The target was S-adenosylmethionine decarboxylase proenzyme from Candidatus Methanosuratincola, the precursor of an enzyme of polyamine synthesis. The site was a largely helical surface, rich in charged side chains, with small hydrophobic patches and a strand alongside.

Target sequence: MKELGRHFIFELFGCDPKALDDIQGIEEAMERGALESGLTILGRVFHRFSPQGVTGVLVVAESHVSIHTWPELGYAALDVFTCGKNTDPMKVFSRIAELLKPASNSVVEMKRGVLCAGEVGK

The binder was a 123-residue nanobody, starting from this sequence: QVQLVESGGGLAKPGGSLRLSCVATGTISDISTKGWYRQAPGKDRELVAEIFRSGYTKYADSVKGRFTISRDDAKNAVYLQMSDLKSEDTAVYYCNILARRRRGGTYTAREYWGQGTRVTVSS

The two are predicted to dock like this:
């Protein structure tokens, strides 16, 4: 079967609370990681919540990169969805991990848009 | 339209010091990251140091404790202070920036490279 895209879902635990609230540092790490992953950045939206926490999305030609942080829990949720064949989403994770310094993490890769040939009747 | 001009390279003795400077010219609205890379003859280009606007820095293991990166956003400049130079530091040093641009309501982020400045550490 041929998938349309790959979706990487990262959990980052035990992160530095100050880094988790650093909207500018998070944005910069995501941008550099996306570039190094072979992604083409088309747009960005980042927001810092009161009293703390960051949500950010990069729109890339290959789909998206997003992050949500909870400084009070030491936790970040990062995801990379790409349809690009010559991409390495782990480099986004590496750059974010260098900044956030998680004590542990997990990753799940989901194949998206898995379609059978001649999909009929769905 | 955006140009990076490196300066401060040259010949140094082992144990010596050099300070590299890079100034971005042209129309730049926002610079995200600044860095220095180097390429020795016959080798791949490698990261030497980078600095985020946030203050985060990263150094290659081979230069930690000897090199210091800094930035001056008012001048669109990045600097590399090199101390305790070794023959292994001989390379062409390239300035690199990641700049953000807004064009007709759209955002892009683009990488720009300097032409390079040569550093030679003679034994």
């Amino acid at each position: 079967m041929k998938e349309l895209g790959r979706h990487f879902i990262f959990e980052l635990f035990g992160c530095d609370p100050k880094a988790l609230d650093d909207i500018q540092g998070i944005e910069e790490a995501m941008e550099r990681g996306a570039l190094e992953s072979g992604l083409t950045i088309l747009g960005r939206v980042f927001h810092r919540f009161s009293p703390q926490g960051v949500t950010g999305v990069l729109v890339v030609a290959e789909s998206h990169v997003s992050i949500h942080t909870w400084p009070e829990l030491g936790y970040a949720a990062l995801d990379v969805f790409t349809c690009g064949k010559n991409t390495d989403p782990m480099k986004v994770f590496s750059r974010i991990a260098e900044l956030l310094k998680p004590a542990s993490n997990s990753v799940v890769e989901m194949k998206r848009g898995v379609l059978c040939a001649g999909e009929v009747g769905k | 339209q955006v140009q990076l001009v490196e300066s401060g390279g040259g010949l140094a003795k082992p144990g010596g010091s050099l300070r590299l400077s890079c100034v971005a010219t042209g129309t730049i609205s926002d610079i995200s990251t600044k860095g220095w890379y180097r390429q020795a003859p016959g080798k791949d280009r490698e990261l030497v140091a980078e600095i985020f606007r946030s203050g985060y820095t990263k150094y290659a293991d081979s230069v930690k404790g000897r090199f210091t990166i800094s930035r001056d956003d008012a001048k669109n400049a990045v600097y590399l202070q090199m101390s305790d130079l070794k023959s292994e530091d001989t390379a062409v040093y390239y300035c690199n920036i990641l700049a953000r641009r807004r064009r007709g309501g759209t955002y892009t982020a683009r990488e720009y490279w300097g032409q390079g400045t040569r550093v030679t550490v003679s034994s």

All structures and outcomes described here were computed predictions, not experimental results. Residues are numbered sequentially along each chain, not by an antibody scheme. Each design was built from and compared with the parent, meaning the best design up to that point.

## Design 1: S32->L

As a result of S32->L in CDR1, predicted affinity fell sharply. The binder's serine had formed a hydrogen bond with target E31, and the leucine variant could not be placed reliably on the target. Leucine has no hydroxyl to offer a carboxylate, and its bulk may also have crowded this polar spot.

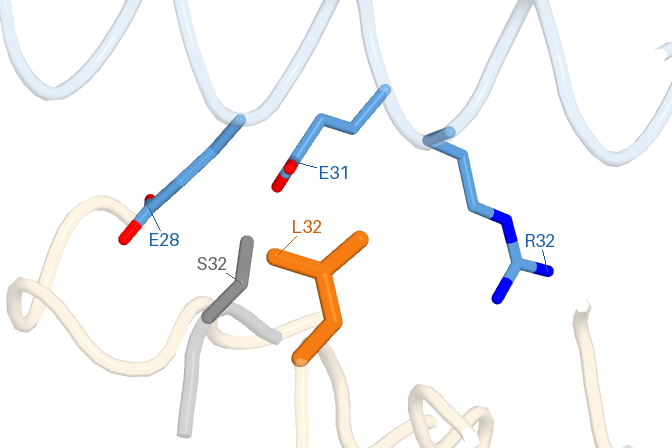
S32->L beside target E28, E31 and R32, with the old side chain in gray, the new one in orange and target residues in blue. In every panel, a dashed line is a polar contact in that particular model; only those that persist from model to model count as bonds in the text.

## Design 2: E50->Q + L98->W + Y107->F

The combination E50->Q + L98->W + Y107->F greatly weakened modelled affinity. In the parent, E50 in CDR2 formed salt bridges with target R32 and R95. In CDR3, L98 rested against target E31 and L35, while Y107 hydrogen-bonded to target E31 and lay along the strand at I41, G43 and R44. The variant gave no dependable complex. It lost a charge and a hydroxyl while gaining a large ring, so no single mutation could be blamed.

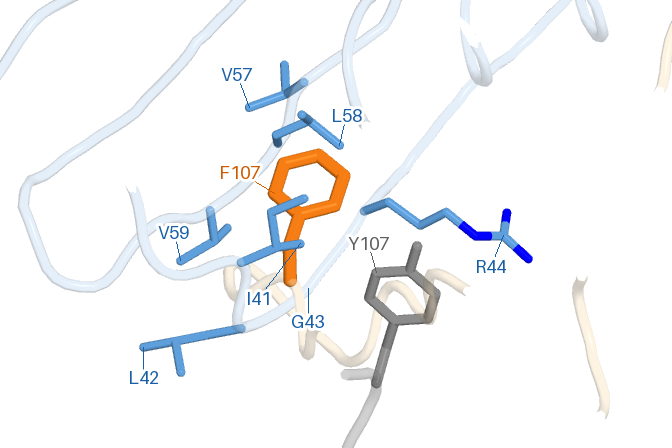
Y107->F laid onto the parent's pose, with target residues including I41, G43 and R44.

## Design 3: Y107->I

The predicted outcome of Y107->I for engagement of the target was a large loss. No convincing binding arrangement emerged. Isoleucine could not replace the tyrosine's hydrogen bond to target E31 or its flat face against the strand, suggesting that this parent depended on one or both.

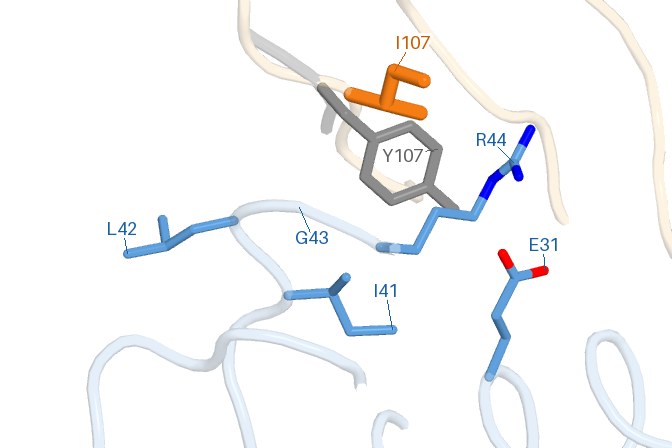
Y107->I with target E31 and the strand from I41 to R44.

## Design 4: L98->I

The L98->I variant's affinity was estimated to be higher than the parent's. Leucine had touched target E31 and L35, whereas isoleucine touched target R32 and L35. The two side chains are the same size but branch at different carbons, so the gain probably came from a better fit against the helix, where even arginine offers a nonpolar stem. This design became the parent.

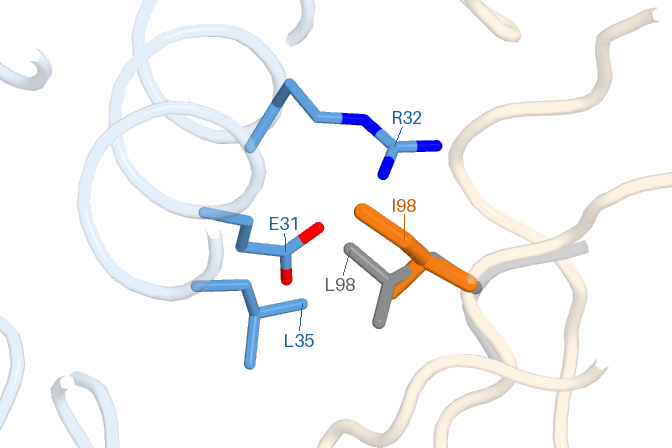
L98->I with target E31, R32 and L35.

## Design 5: N96->S

The N96->S variant was predicted to bind far worse. N96 in CDR3 had hydrogen-bonded to target R32, and with serine the binder's placement became uncertain. Serine is also polar but is shorter, and its hydroxyl may not have reached the arginine.

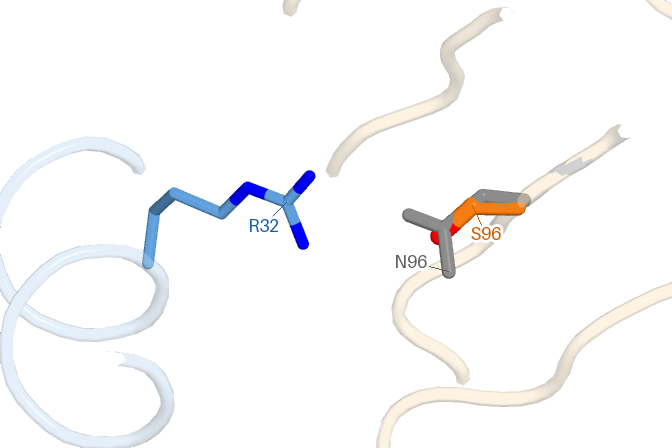
N96->S with target R32.

## Design 6: E50->D + S54->H + Y107->H

With E50->D + S54->H + Y107->H, computed affinity dropped steeply. No trustworthy complex was available to separate the causes. Aspartate kept the charge that had paired with target R32 and R95, but had less reach. One histidine replaced a small serine that touched target Q24 and hydrogen-bonded to E28, and the other replaced the tyrosine bonded to target E31.

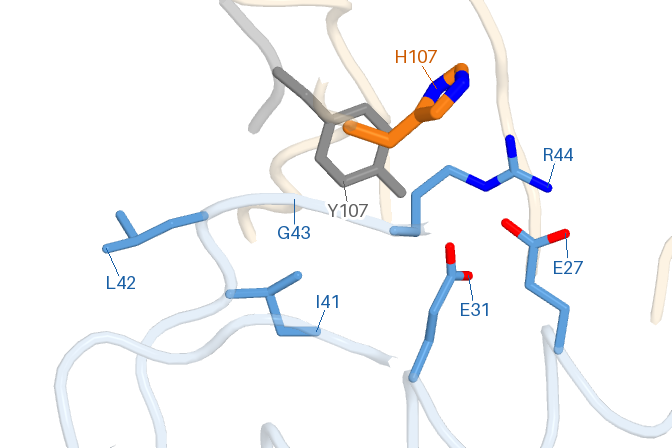
Y107->H laid onto the parent's pose, with target E27, E31 and I41 to R44.

## Design 7: T33->I

T33->I in CDR1 left predicted affinity about where it was. Threonine had only grazed target E28 and R32, and isoleucine settled against both. The added contact brought no clear benefit here, so the parent was retained.

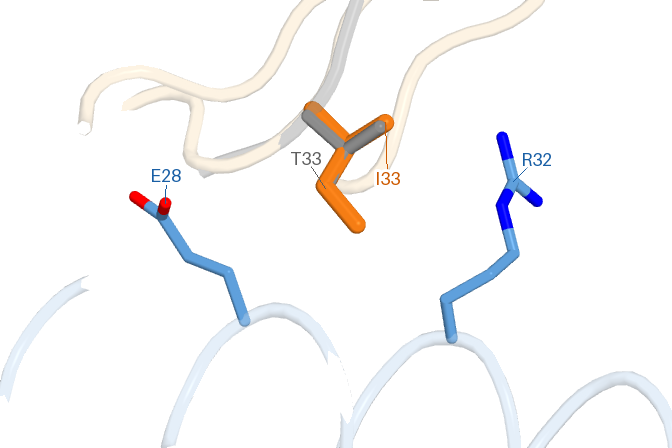
T33->I with target E28 and R32.

## Design 8: K58->N

For modelled engagement of the target, K58->N in CDR2 was a loss. Lysine had lain against target E98 and formed a salt bridge with it, despite sitting near the positive target R95. Asparagine hardly reached either residue. The salt bridge was apparently worth more than relief from the repulsion.

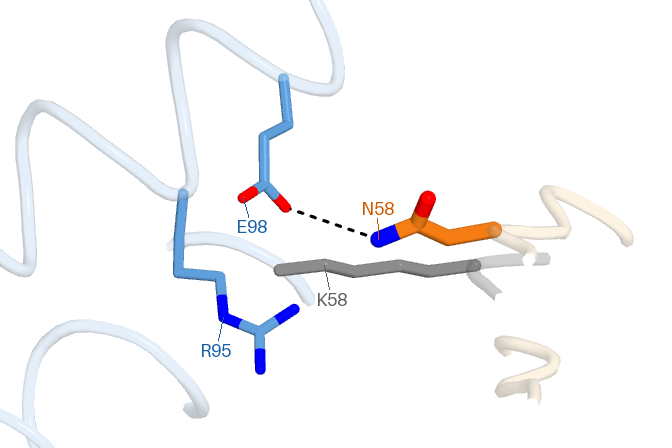
K58->N with target R95 and E98.

## Design 9: A109->S

Estimated affinity for the A109->S variant was above that of the parent. Alanine in CDR3 had simply rested on target I41. Serine kept that contact, leaned on target E31 and hydrogen-bonded to both E31 and R44, probably gaining by placing a small hydroxyl between charged partners.

Nearby, binder I98 gained contact with target E31, and binder R100 met target E27 while approaching the like-charged R44. Binder Y107 gave up its hydrogen bond to target E31 and its contact with G43, and binder S32 drew away from target E28. This design became the parent.

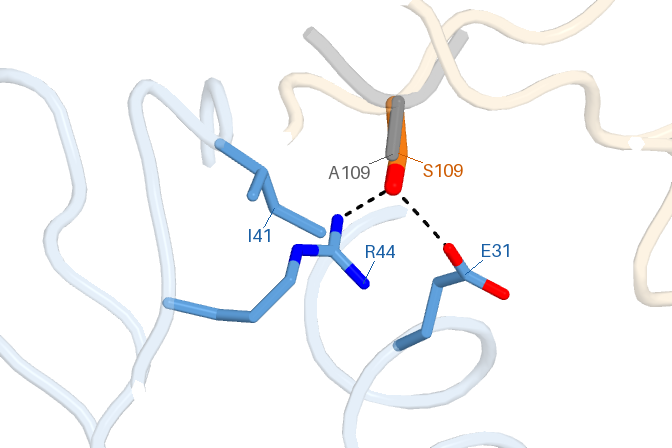
A109->S with target E31, I41 and R44.

## Design 10: R53->H + S54->N + T106->D

The R53->H + S54->N + T106->D variant was expected to bind much worse. Binder H53 preserved a backbone hydrogen bond to target E28 and touched Q24. Binder N54 bonded to target D22 but surrendered the serine's contacts with Q24 and E28. Binder T106 had touched target G43 and bonded to the backbone of R44, whereas aspartate found no lasting partner.

Binder Y56, R100 and Y107 also lost contacts with target L99, E27 and R44, respectively. The disruption thus spanned CDR2 and CDR3 and could not be assigned to one mutation.

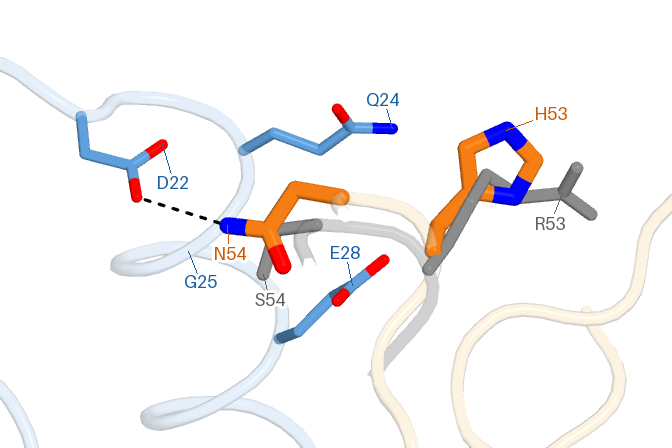
S54->N and R53->H with target D22, Q24, G25 and E28.

## Design 11: R53->Y + K58->R + S109->T

Following R53->Y + K58->R + S109->T, predicted affinity decreased greatly. The binder had no well-defined position on the target. Its R53 had held target E28 through the backbone, which tyrosine could in principle also do, but the positive charge was gone. Arginine may have altered the salt bridge to target E98, or threonine's methyl may have crowded target E31, I41 and R44. None of these possibilities was isolated.

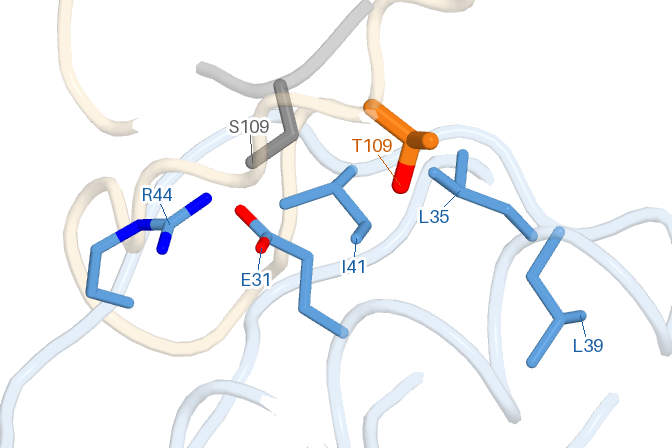
S109->T laid onto the parent's pose, with target residues including E31, I41 and R44.

## Design 12: F52->H + S54->L + T106->Y

Together, F52->H + S54->L + T106->Y severely weakened computed affinity. No credible complex was obtained. Histidine put a more polar ring where binder F52 had covered target E28 and A29. The other mutations put large side chains where small hydroxyl-bearing ones had bonded to target E28 and the backbone of R44. Crowding was plausible, though unproven.

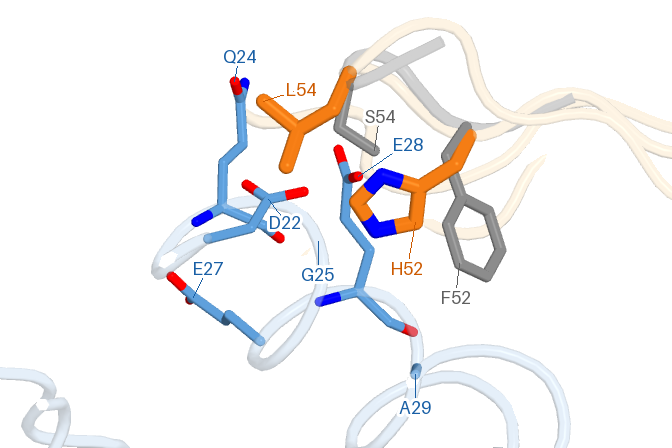
S54->L and F52->H laid onto the parent's pose, with target residues including Q24, E28 and A29.

## Design 13: E50->Y

The outcome of E50->Y was a major loss in predicted engagement. Glutamate had paired with target R32 and R95, and the tyrosine variant could not be positioned with confidence. Like the earlier combinations containing glutamine or aspartate here, this was consistent with a need for both negative charge and glutamate's length.

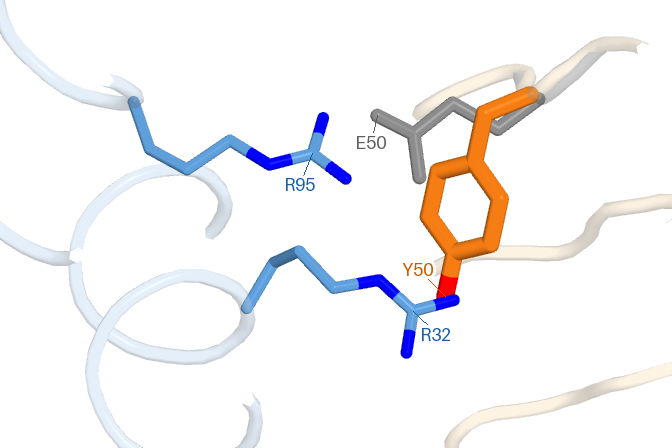
E50->Y laid onto the parent's pose, with target R32 and R95.

## Design 14: Y56->D

The Y56->D variant's affinity was estimated to be far below the parent's. The CDR2 tyrosine had rested on target L99, and its replacement left the binding arrangement unresolved. Aspartate removed a hydrophobic surface and brought negative charge near target D22 and E98, either of which could have been costly.

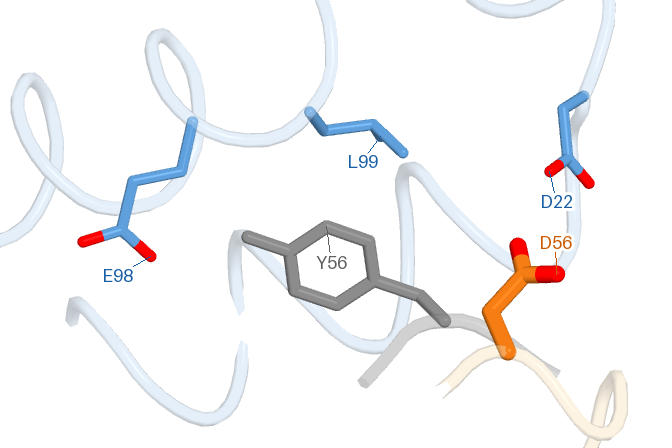
Y56->D with target D22, E98 and L99.

## Design 15: S54->A

The S54->A variant was predicted to bind better. Alanine lost the side-chain hydrogen bond to target E28 but kept the backbone one, along with the contact to Q24. Meanwhile, binder Y56 gained packing and a hydrogen bond with target D22, and binder S32 again touched target E28.

Small size seemed to matter more than the hydroxyl. That reading also fitted the losses with histidine, asparagine and leucine here, although each came with other mutations. This design became the parent.

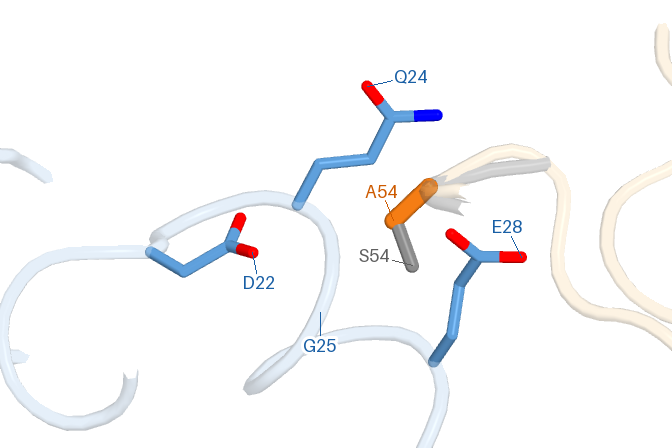
S54->A with target D22, Q24, G25 and E28.

## Design 16: I98->R

As a result of I98->R, modelled affinity plunged. Isoleucine had fitted against target E31, R32 and L35, while arginine yielded no reliable complex. A long, positive side chain probably suited neither the compact nonpolar patch nor the neighbouring target R32.

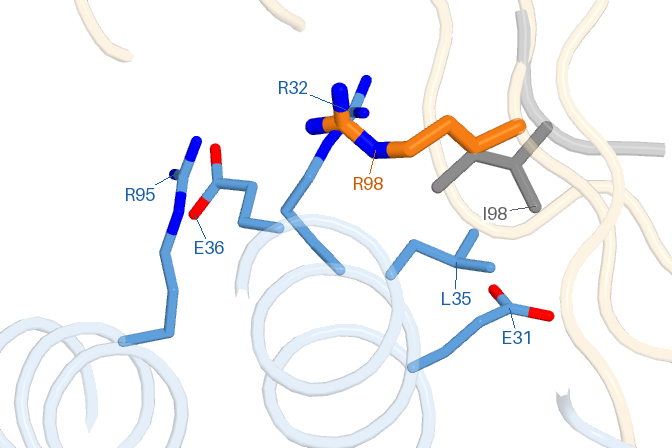
I98->R laid onto the parent's pose, with target residues including E31, R32 and L35.

## Design 17: F52->S

F52->S weakened predicted affinity for the target. Serine made a hydrogen bond to target E28 but lost the ring's packing against E28 and A29, and binder S32 also lost its contact with target E28. The new polar bond apparently did not repay the surface that phenylalanine had covered.

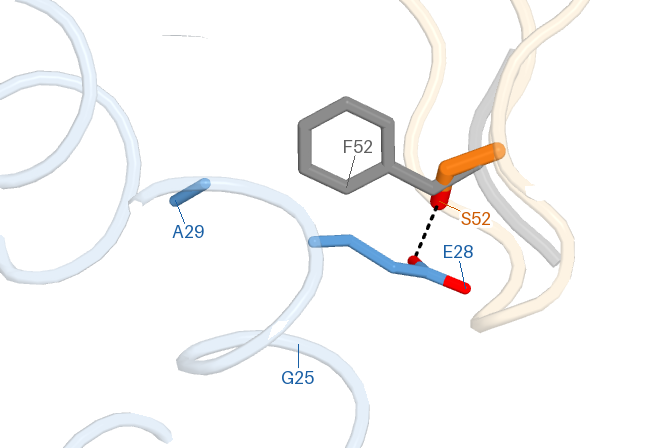
F52->S with target G25, E28 and A29.

## Design 18: T33->I + K34->M + Y107->T

The computed outcome of T33->I + K34->M + Y107->T for engagement was an improvement. Binder I33 pressed against target E28 and R32, while M34, like the lysine before it, made no persistent target contact. Binder T107 kept the tyrosine's packing and backbone hydrogen bond with target R44. Binder S32 exchanged packing for a hydrogen bond with target E28, and binder T106 let go of target G43 and R44.

T33->I alone had been neutral in an earlier parent, and the contacts did not reveal which mutation produced the gain. Tyrosine may have become replaceable once binder S109 had taken over the bond to target E31. All three mutations were kept.

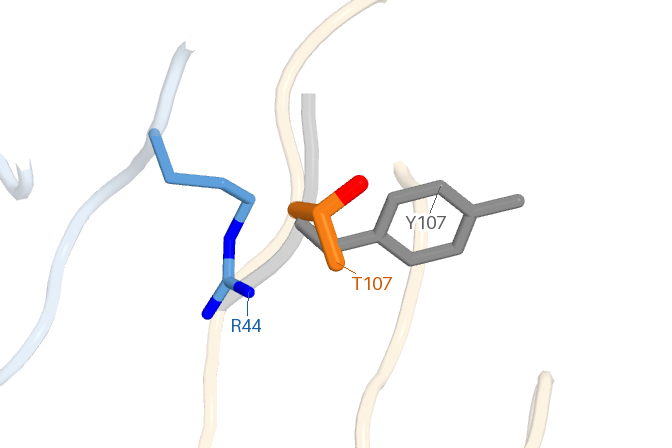
Y107->T with target R44.

## What the predictions favored

Design 18 was the best overall, carrying T33->I + K34->M + S54->A + L98->I + Y107->T + A109->S. It was predicted to bind far better than the starting nanobody, with a confidently modelled interface.

Final sequence: QVQLVESGGGLAKPGGSLRLSCVATGTISDISIMGWYRQAPGKDRELVAEIFRAGYTKYADSVKGRFTISRDDAKNAVYLQMSDLKSEDTAVYYCNIIARRRRGGTTTSREYWGQGTRVTVSS

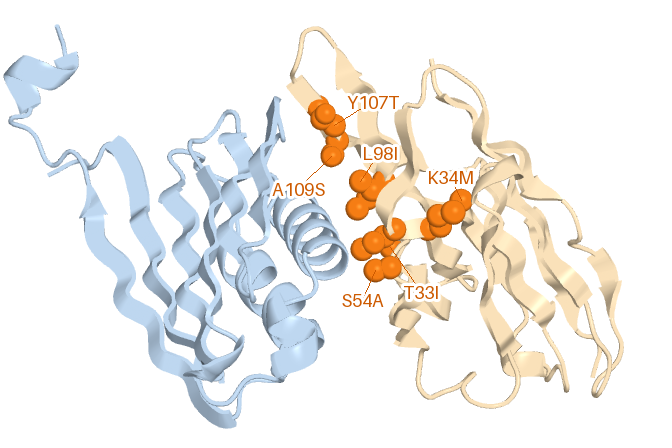
The final complex, with the target in pale blue, the binder in pale orange and side chains that differ from the start as orange spheres.

The predictions favored a binder that matched the target's mixed charges. Binder E50 paired with target R95, K58 with target E98, R100 with target E27 and E31, and E111 with target R32, although R100 and E111 were never varied. Hydrogen bonds came from small serines at binder positions 32 and 109, both reaching target E31, and from the amide of binder N96, which reached target R32.

Packing was best served by aromatic rings at binder positions 52 and 56, over target A29 and L99, and by isoleucine at binder 98, against target L35. Isoleucine also fitted at binder 33. Binder positions 53 and 54 held target E28 through backbone bonds, with alanine preferred at 54, and binder 107 held target R44 similarly, accepting threonine in a design that already carried S109.

The predictions disfavored removing the salt bridges at binder 50 and 58, shortening 96, adding bulk at 32 and probably 54, placing a long positive side chain at 98, and trading the rings at 52 or 56 for small polar groups.